The starting design is a 114-residue nanobody that sits across strands and loops of its target, the flagellar protein FlhE.

Target sequence: MPGRERASVPLQPPDLARERRLAEVRWRFSLAPSAQVRAWLCHPQRCIELPHNWGRSDALTGLDAGQPLWFRFRLAPRAEPQPVGAIELIVEYR

Starting design: QVQLVESGGGLVQAGGSLRLSCAASGSISDDDAMGWYRQAPGKQRELVAAIIVGGYITYADSVKGRFTLSRDNAKNTVYLQMNSLKPEDTAVYYCNVGFDGEYWGQGTQVTVSS

In silico complex, binder last:
Amino acid sequence: MPGRERASVPLQPPDLARERRLAEVRWRFSLAPSAQVRAWLCHPQRCIELPHNWGRSDALTGLDAGQPLWFRFRLAPRAEPQPVGAIELIVEYR
Amino acid sequence: QVQLVESGGGLVQAGGSLRLSCAASGSISDDDAMGWYRQAPGKQRELVAAIIVGGYITYADSVKGRFTLSRDNAKNTVYLQMNSLKPEDTAVYYCNVGFDGEYWGQGTQVTVSS
Repeated sequence: MPGRERASVPLQPPDLARERRLAEVRWRFSLAPSAQVRAWLCHPQRCIELPHNWGRSDALTGLDAGQPLWFRFRLAPRAEPQPVGAIELIVEYR
Repeated sequence: QVQLVESGGGLVQAGGSLRLSCAASGSISDDDAMGWYRQAPGKQRELVAAIIVGGYITYADSVKGRFTLSRDNAKNTVYLQMNSLKPEDTAVYYCNVGFDGEYWGQGTQVTVSS
């Protein structure tokens, strides 16, 4: 694959997440308006593709919340390198 | 296409050690997660340990300090060193690899007797 792939540093869960399960996640990150980037939010057991630079999902519900989460970004083929900034993640636990 | 071969399971007394190996054939990116999951009878499959993005290693709380995950990139192999085994560690252990965790091994039985 000729496109670039980039990942955030793994985001460590807070201590209060131990022995809990994930519920809804909400994310936001900054892209240039014309950016052609695919994004995923990953748990060791599953990654979900993020259709927009902000949103929410319950697709990780039930997974061990005591594990790190991280983002992966992949540029479209032939796309110019694009910065990704202001990465925010809000995690609900159950 | 990726093929996974697990080995190293067996029967061991509590307090003993085992070393599991998972050799991967085919194309695997250095950025793909590789790790071990286990499933005991009547329970759901759970994470044991994984190497994730950036080479970071994560462990389930129940195995921290007792299990050590390592990777030999030249052989596309991950190893799980399991020390201080407990009867609660009895399970089928599965290797899992891939961007979306799409490749699973056949499983290797680990049985820890009292």

Every structure and binding outcome here comes from computational prediction, and none has been measured.

The binder's second antigen-binding loop, CDR2, lays Ile52, Val53, Tyr56 and Thr58 over a nonpolar patch of target Pro10, Pro44, Pro68 and Trp70. Asp31 in CDR1 and Phe99 in CDR3 both reach target Arg72. From the framework, Tyr37 and Leu47 meet target Pro44, and Asp61 forms a salt bridge with target Arg18. Each step makes one or two swaps in the running best, beginning with this design.

## Step 1: Positions 31 and 99

Q: Asp31 lies near target Glu5, a fellow acid, while Phe99 rests against target Trp40 and Arg72. Is Asp31 to Asn plus Phe99 to Leu likely to make the binder stickier?

A: No, predicted binding is about unchanged. Asn31 hydrogen-bonds to target Glu5, and Leu99 touches target Cys47 and Arg72 but misses Trp40. The swaps may offset each other, or neither may matter much.

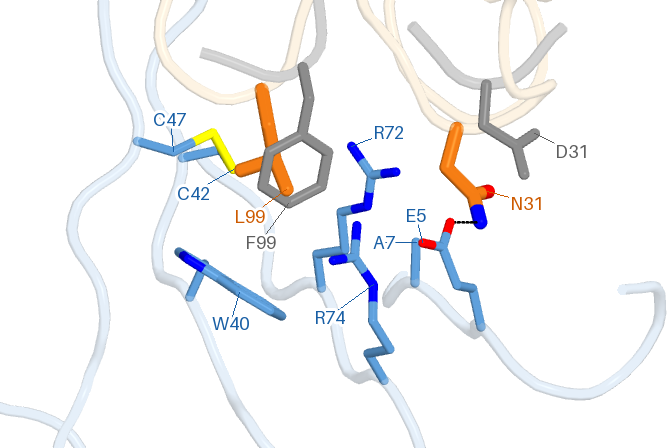
Asp31 to Asn and Phe99 to Leu, with old side chains gray, new ones orange, and target residues including Glu5, Trp40 and Arg72 blue. Throughout, dashed lines are the polar contacts of just the one model drawn; the text counts only contacts that most of the models share.

## Step 2: Position 32

Q: Asp32 in CDR1 only grazes target Arg72. Is Asp32 to Glu affinity-enhancing, affinity-reducing or affinity-neutral?

A: Affinity-neutral, by prediction. Glu32 finds no lasting partner, so the longer acid seems to add little.

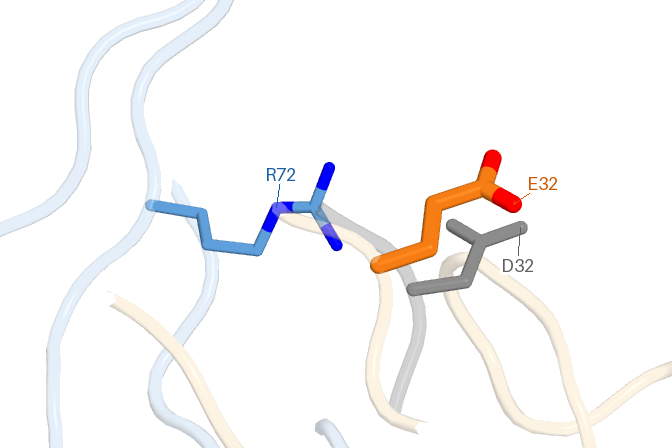
Asp32 to Glu beside target Arg72.

## Step 3: Position 58

Q: Thr58 nestles against target Pro44 and Pro68 and hydrogen-bonds to Gln67. Up, down or flat: how does Thr58 to Trp affect binding?

A: Sharply down in the prediction, which cannot place the binder reliably. The bulky indole probably does not fit between the target's loops.

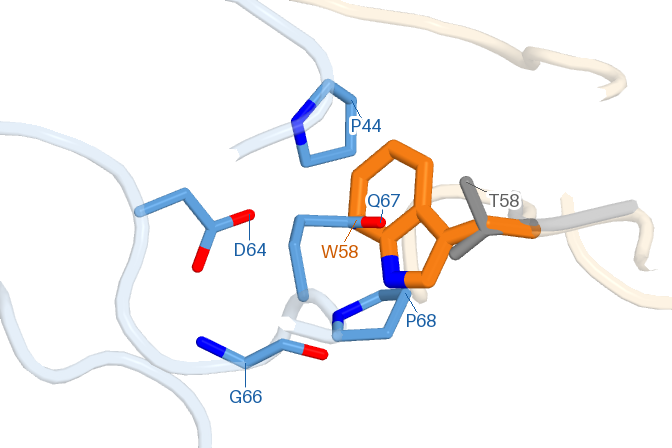
Thr58 to Trp, laid onto the earlier pose, with target Pro44, Gln67 and Pro68.

## Step 4: Position 31

Q: Besides facing target Glu5, Asp31 makes a backbone hydrogen bond to target Arg72. Is Asp31 to Arg likely to make the binder stickier?

A: No, it is predicted to bind much as before. Arg31 keeps that bond and adds one to the backbone of target Glu5, but binder Tyr37 and Tyr59 lose hydrogen bonds, perhaps cancelling any gain.

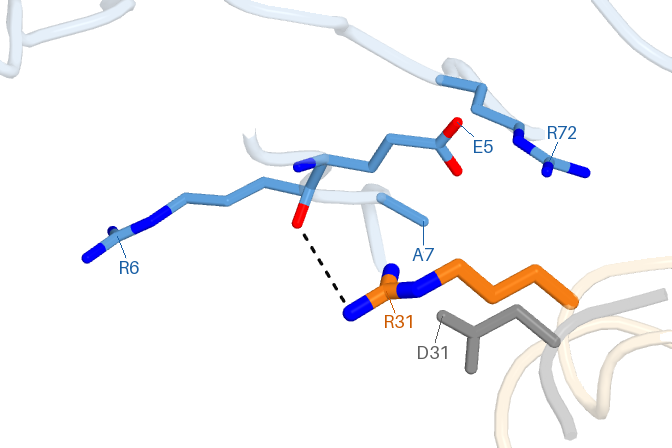
Asp31 to Arg with target Glu5 and Arg72.

## Step 5: Position 31

Q: Asp31 to Ser puts a small, neutral side chain beside target Glu5 and Arg72. Does it enhance affinity, reduce it or leave it alone?

A: It is modelled as affinity-neutral, although Ser31 hydrogen-bonds to both. Such bonds may be worth little more than the bonds to water they replace.

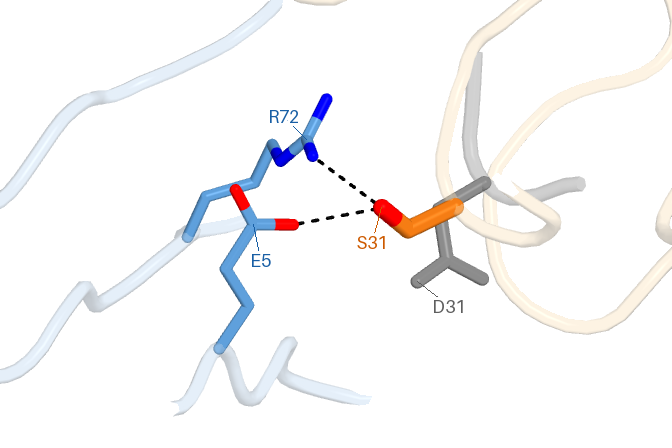
Asp31 to Ser with target Glu5 and Arg72.

## Step 6: Position 54

Q: Gly54 in CDR2 has no side chain and no consistent hold on FlhE. Does Gly54 to Tyr send binding up, send it down or leave it flat?

A: Predicted binding goes up, and Tyr54 joins the running best. It lies against target Ala7 and hydrogen-bonds to that residue's backbone. Engaging this strand apparently outweighs losing the bond from Asp31 to target Arg72.

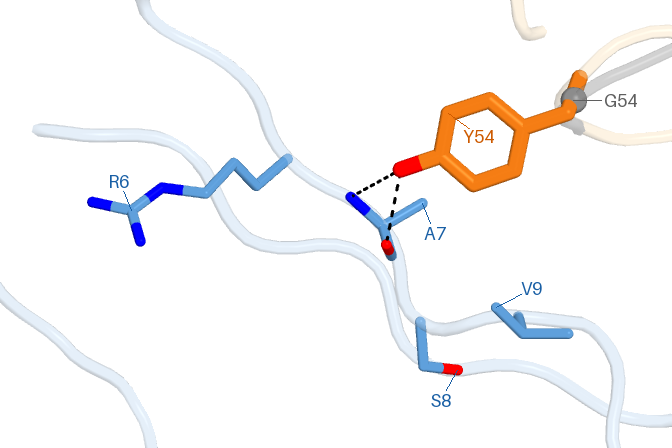
Gly54 to Tyr along target Arg6, Ala7, Ser8 and Val9.

## Step 7: Position 101

Q: Gly101 in CDR3 has no regular partner on FlhE. Is Gly101 to Asp likely to make the binder stickier?

A: No, computed binding is about the same. Asp101 also stays clear of the target, which probably explains the indifference.

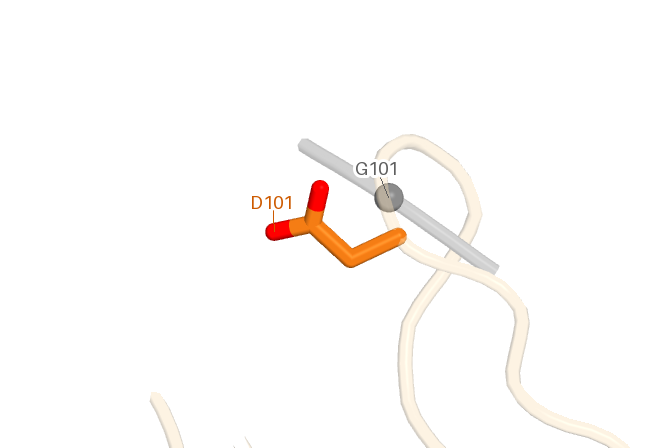
Gly101 to Asp, with the old binder laid onto the new pose and no target residue near enough to draw.

## Step 8: Position 52

Q: Ile52 touches target Pro10, Pro44, Pro68 and Trp70. How would you categorise Ile52 to Val: affinity-enhancing, reducing or neutral?

A: Strongly affinity-reducing in the prediction, with no trustworthy binding arrangement. Valine is just one carbon smaller, suggesting that this nonpolar patch needs to be filled closely.

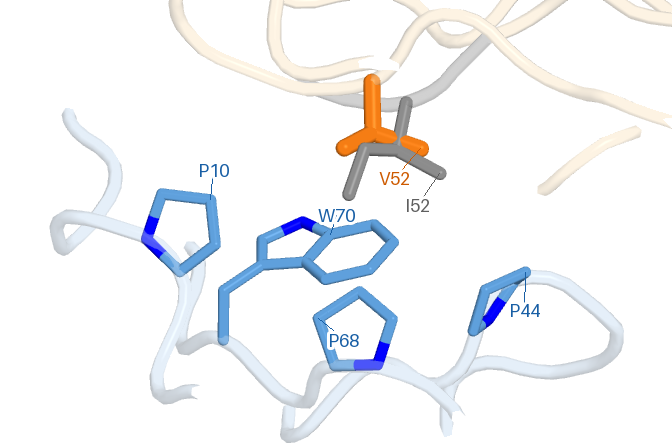
Ile52 to Val among target Pro10, Pro44, Pro68 and Trp70.

## Step 9: Positions 56 and 99

Q: Tyr56 covers target Pro10, and Phe99 meets target Trp40, Cys47 and Arg72. Up, down or flat for Tyr56 to Ala with Phe99 to Tyr?

A: Predicted binding is far down, and the binder's placement becomes uncertain. Uncovering the proline could be costly, as could burying a new hydroxyl, but the two cannot be separated here.

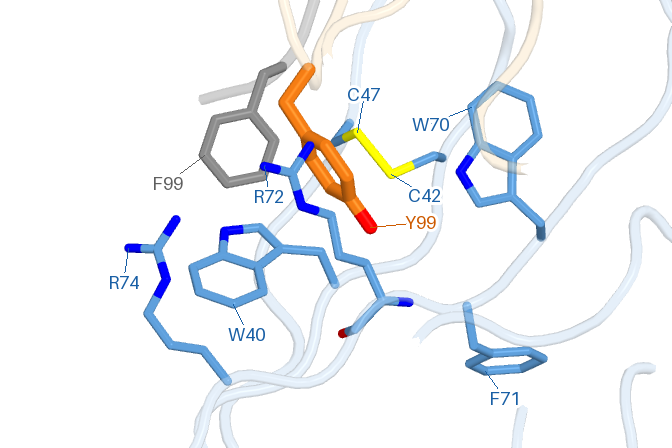
Phe99 to Tyr, laid onto the earlier pose, near target Trp40, Cys47 and Arg72.

## Step 10: Position 54

Q: Tyr54 touches target Ala7 and bonds to its backbone. Is Tyr54 to Leu likely to make the binder stickier?

A: No, it is predicted to be less sticky. Leu54 touches target Val9 instead, and the hydrogen bond is gone. Nonpolar bulk alone seems a poor substitute for tyrosine's ring and hydroxyl.

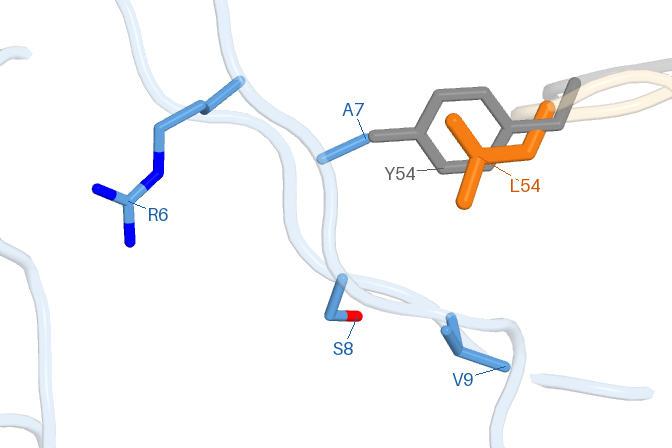
Tyr54 to Leu beside target Ala7 and Val9.

## Step 11: Positions 31 and 54

Q: Asp31 still faces target Glu5, and Tyr54 holds target Ala7. Is Asp31 to Glu with Tyr54 to Asn affinity-enhancing, reducing or neutral?

A: Heavily affinity-reducing as computed, with no dependable complex to inspect. The pair removes the ring while keeping an acid near target Glu5, and either swap may contribute.

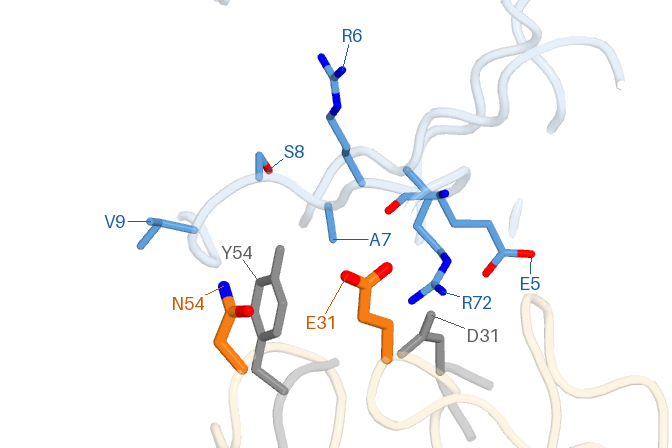
Asp31 to Glu and Tyr54 to Asn near target Glu5, Ala7 and Arg72.

## Step 12: Positions 58 and 97

Q: Thr58 bonds to target Gln67 and touches Pro68, while Val97 in CDR3 makes no lasting contact. Up, down or flat for Thr58 to Phe with Val97 to His?

A: Steeply down, by prediction, and the binder finds no convincing seat. A large ring at 58 echoes step 3, though His97 might also disturb the nanobody itself.

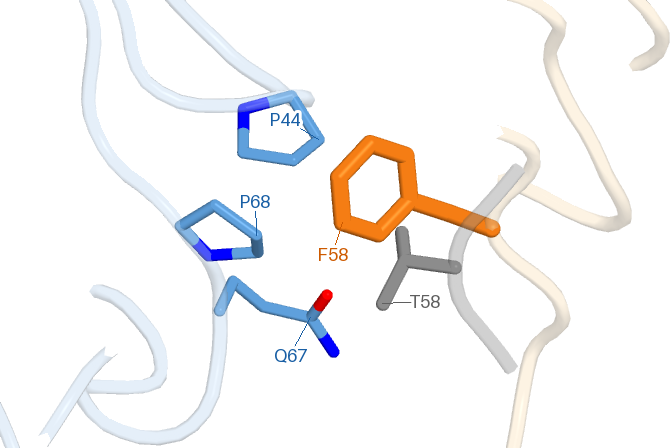
Thr58 to Phe with target Pro44, Gln67 and Pro68.

## Step 13: Position 53

Q: Val53 leans on target Pro10 and Trp70. Is Val53 to Pro likely to make the binder stickier?

A: Yes, it is predicted to be stickier, and Pro53 enters the running best. It touches target Ala7 and Trp70, while Asp31 regains its backbone bond to target Arg72. Proline restricts the backbone and may hold CDR2 in a suitable shape.

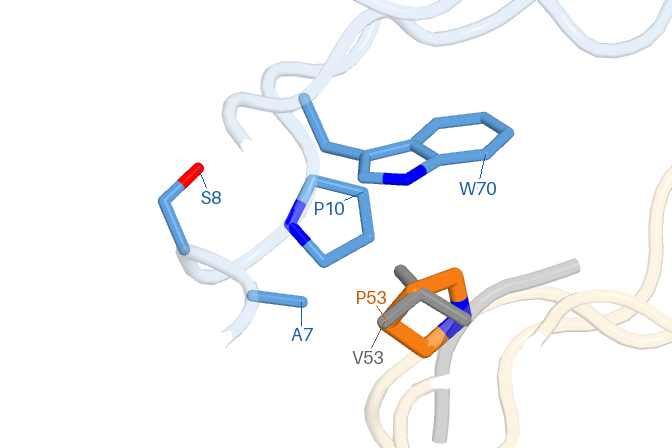
Val53 to Pro among target Ala7, Pro10 and Trp70.

## Step 14: Position 31

Q: Asp31 now lies against target Arg6 and Ala7, its backbone bonded to target Arg72. Which category fits Asp31 to Leu: affinity-enhancing, reducing or neutral?

A: Affinity-enhancing in the model, so the running best takes Leu31. It keeps the bond and settles against target Glu5, Arg6 and Arg72. The carbon stems of these charged residues may suit leucine better than the polar replacements, though those were tried in earlier designs.

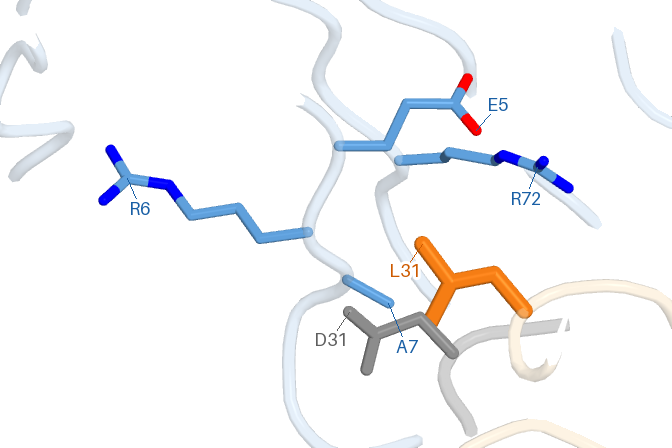
Asp31 to Leu with target Glu5, Arg6, Ala7 and Arg72.

## Step 15: Positions 101 and 102

Q: In CDR3, Gly101 just brushes target Gln45, and Glu102 has no settled partner. Up, down or flat for Gly101 to Asp with Glu102 to Arg?

A: Up, as predicted, and both swaps join the running best. Arg102 hydrogen-bonds to the backbone of target Pro44, while Asp101 stays off the target. That and step 7 hint at the long arginine, but it is never tested alone.

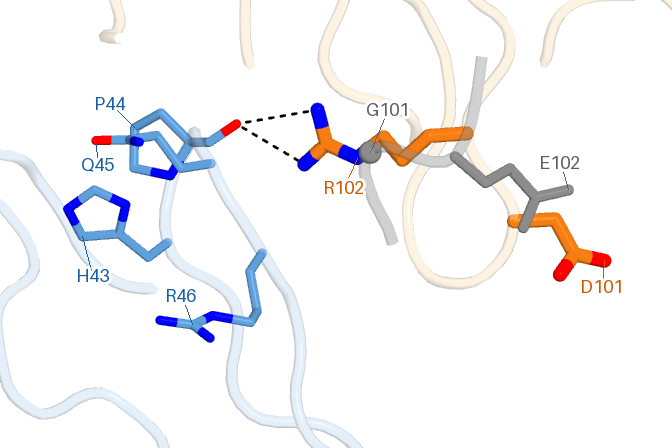
Gly101 to Asp and Glu102 to Arg near target Pro44 and Gln45.

## Step 16: Positions 54 and 102

Q: Tyr54 now spans target Ala7, Ser8 and Val9, and Arg102 reaches target Pro44. Is Tyr54 to Val with Arg102 to Gly likely to make the binder stickier?

A: No, it is predicted to be far less sticky. Val54 only skims target Ala7 and Pro10, Gly102 holds nothing, and Phe99 shifts off target Trp40 and Arg72. Losing both bonds to the target's backbone may loosen the wider interface.

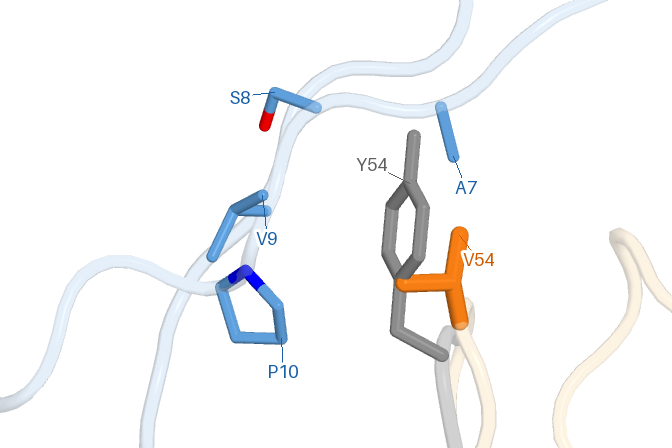
Tyr54 to Val beside target Ala7, Ser8, Val9 and Pro10.

## Step 17: Positions 53 and 54

Q: Pro53 touches target Ala7 and Trp70, and Tyr54 bonds to target Ala7. Is restoring the original pair, Pro53 to Val and Tyr54 to Gly, affinity-enhancing, reducing or neutral?

A: Affinity-reducing, by prediction. Val53 meets target Ala7, Pro10 and Trp70, but Gly54 replaces none of tyrosine's contacts. A more flexible loop covering less of the target would fit steps 6 and 13.

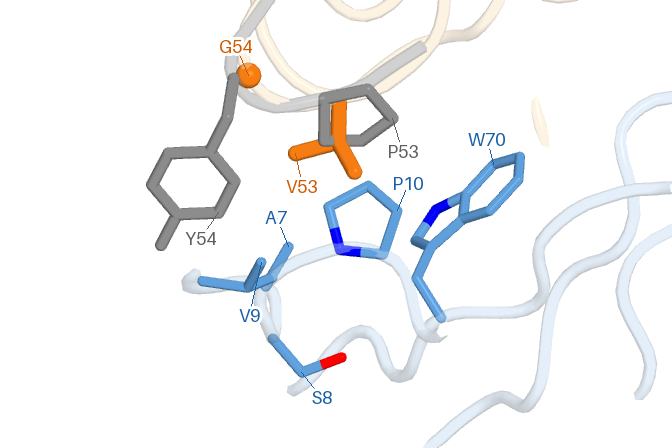
Pro53 to Val and Tyr54 to Gly with target Ala7, Pro10 and Trp70.

## What FlhE wants from a binder

The best design overall comes from step 15 and is predicted to bind far better than the start, with a confidently modelled interface. It carries Asp31 to Leu, Val53 to Pro, Gly54 to Tyr, Gly101 to Asp and Glu102 to Arg.

Final design: QVQLVESGGGLVQAGGSLRLSCAASGSISDLDAMGWYRQAPGKQRELVAAIIPYGYITYADSVKGRFTLSRDNAKNTVYLQMNSLKPEDTAVYYCNVGFDDRYWGQGTQVTVSS

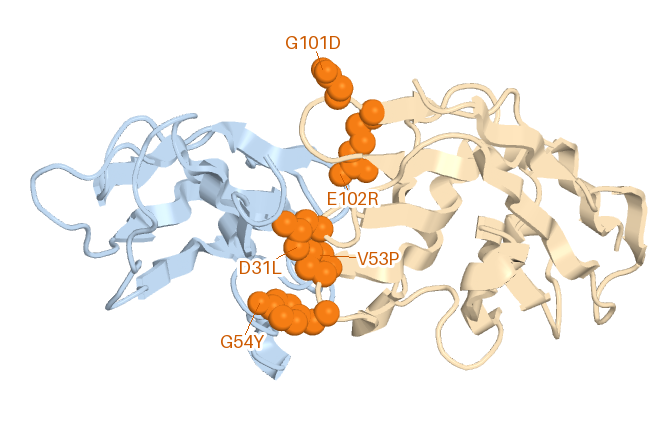
The final complex, with the target pale blue, the binder pale orange and the changed side chains as orange spheres.

The predictions favor a closely fitted CDR2 over the target's prolines and Trp70: isoleucine at 52, rigid proline at 53 and compact threonine at 58, which also bonds to target Gln67. Beside that core, they favor tyrosine at 54, bonding to the backbone of target Ala7, and nonpolar leucine at 31, despite its charged neighbours. In CDR3 they favor Asp101 together with Arg102, which reaches the backbone of target Pro44. Binder Tyr56 and Phe99 supply aromatic contacts, while Tyr37, Leu47 and Asp61 support from the framework, though none is tested alone.

The predictions argue against shortening Ile52, putting a large ring at 58, giving up Tyr54, or combining Ala56 with Tyr99. Polar swaps at 31 and a longer acid at 32 bring no clear predicted gain. This surface appears to reward a close fit more than simply matching its charges.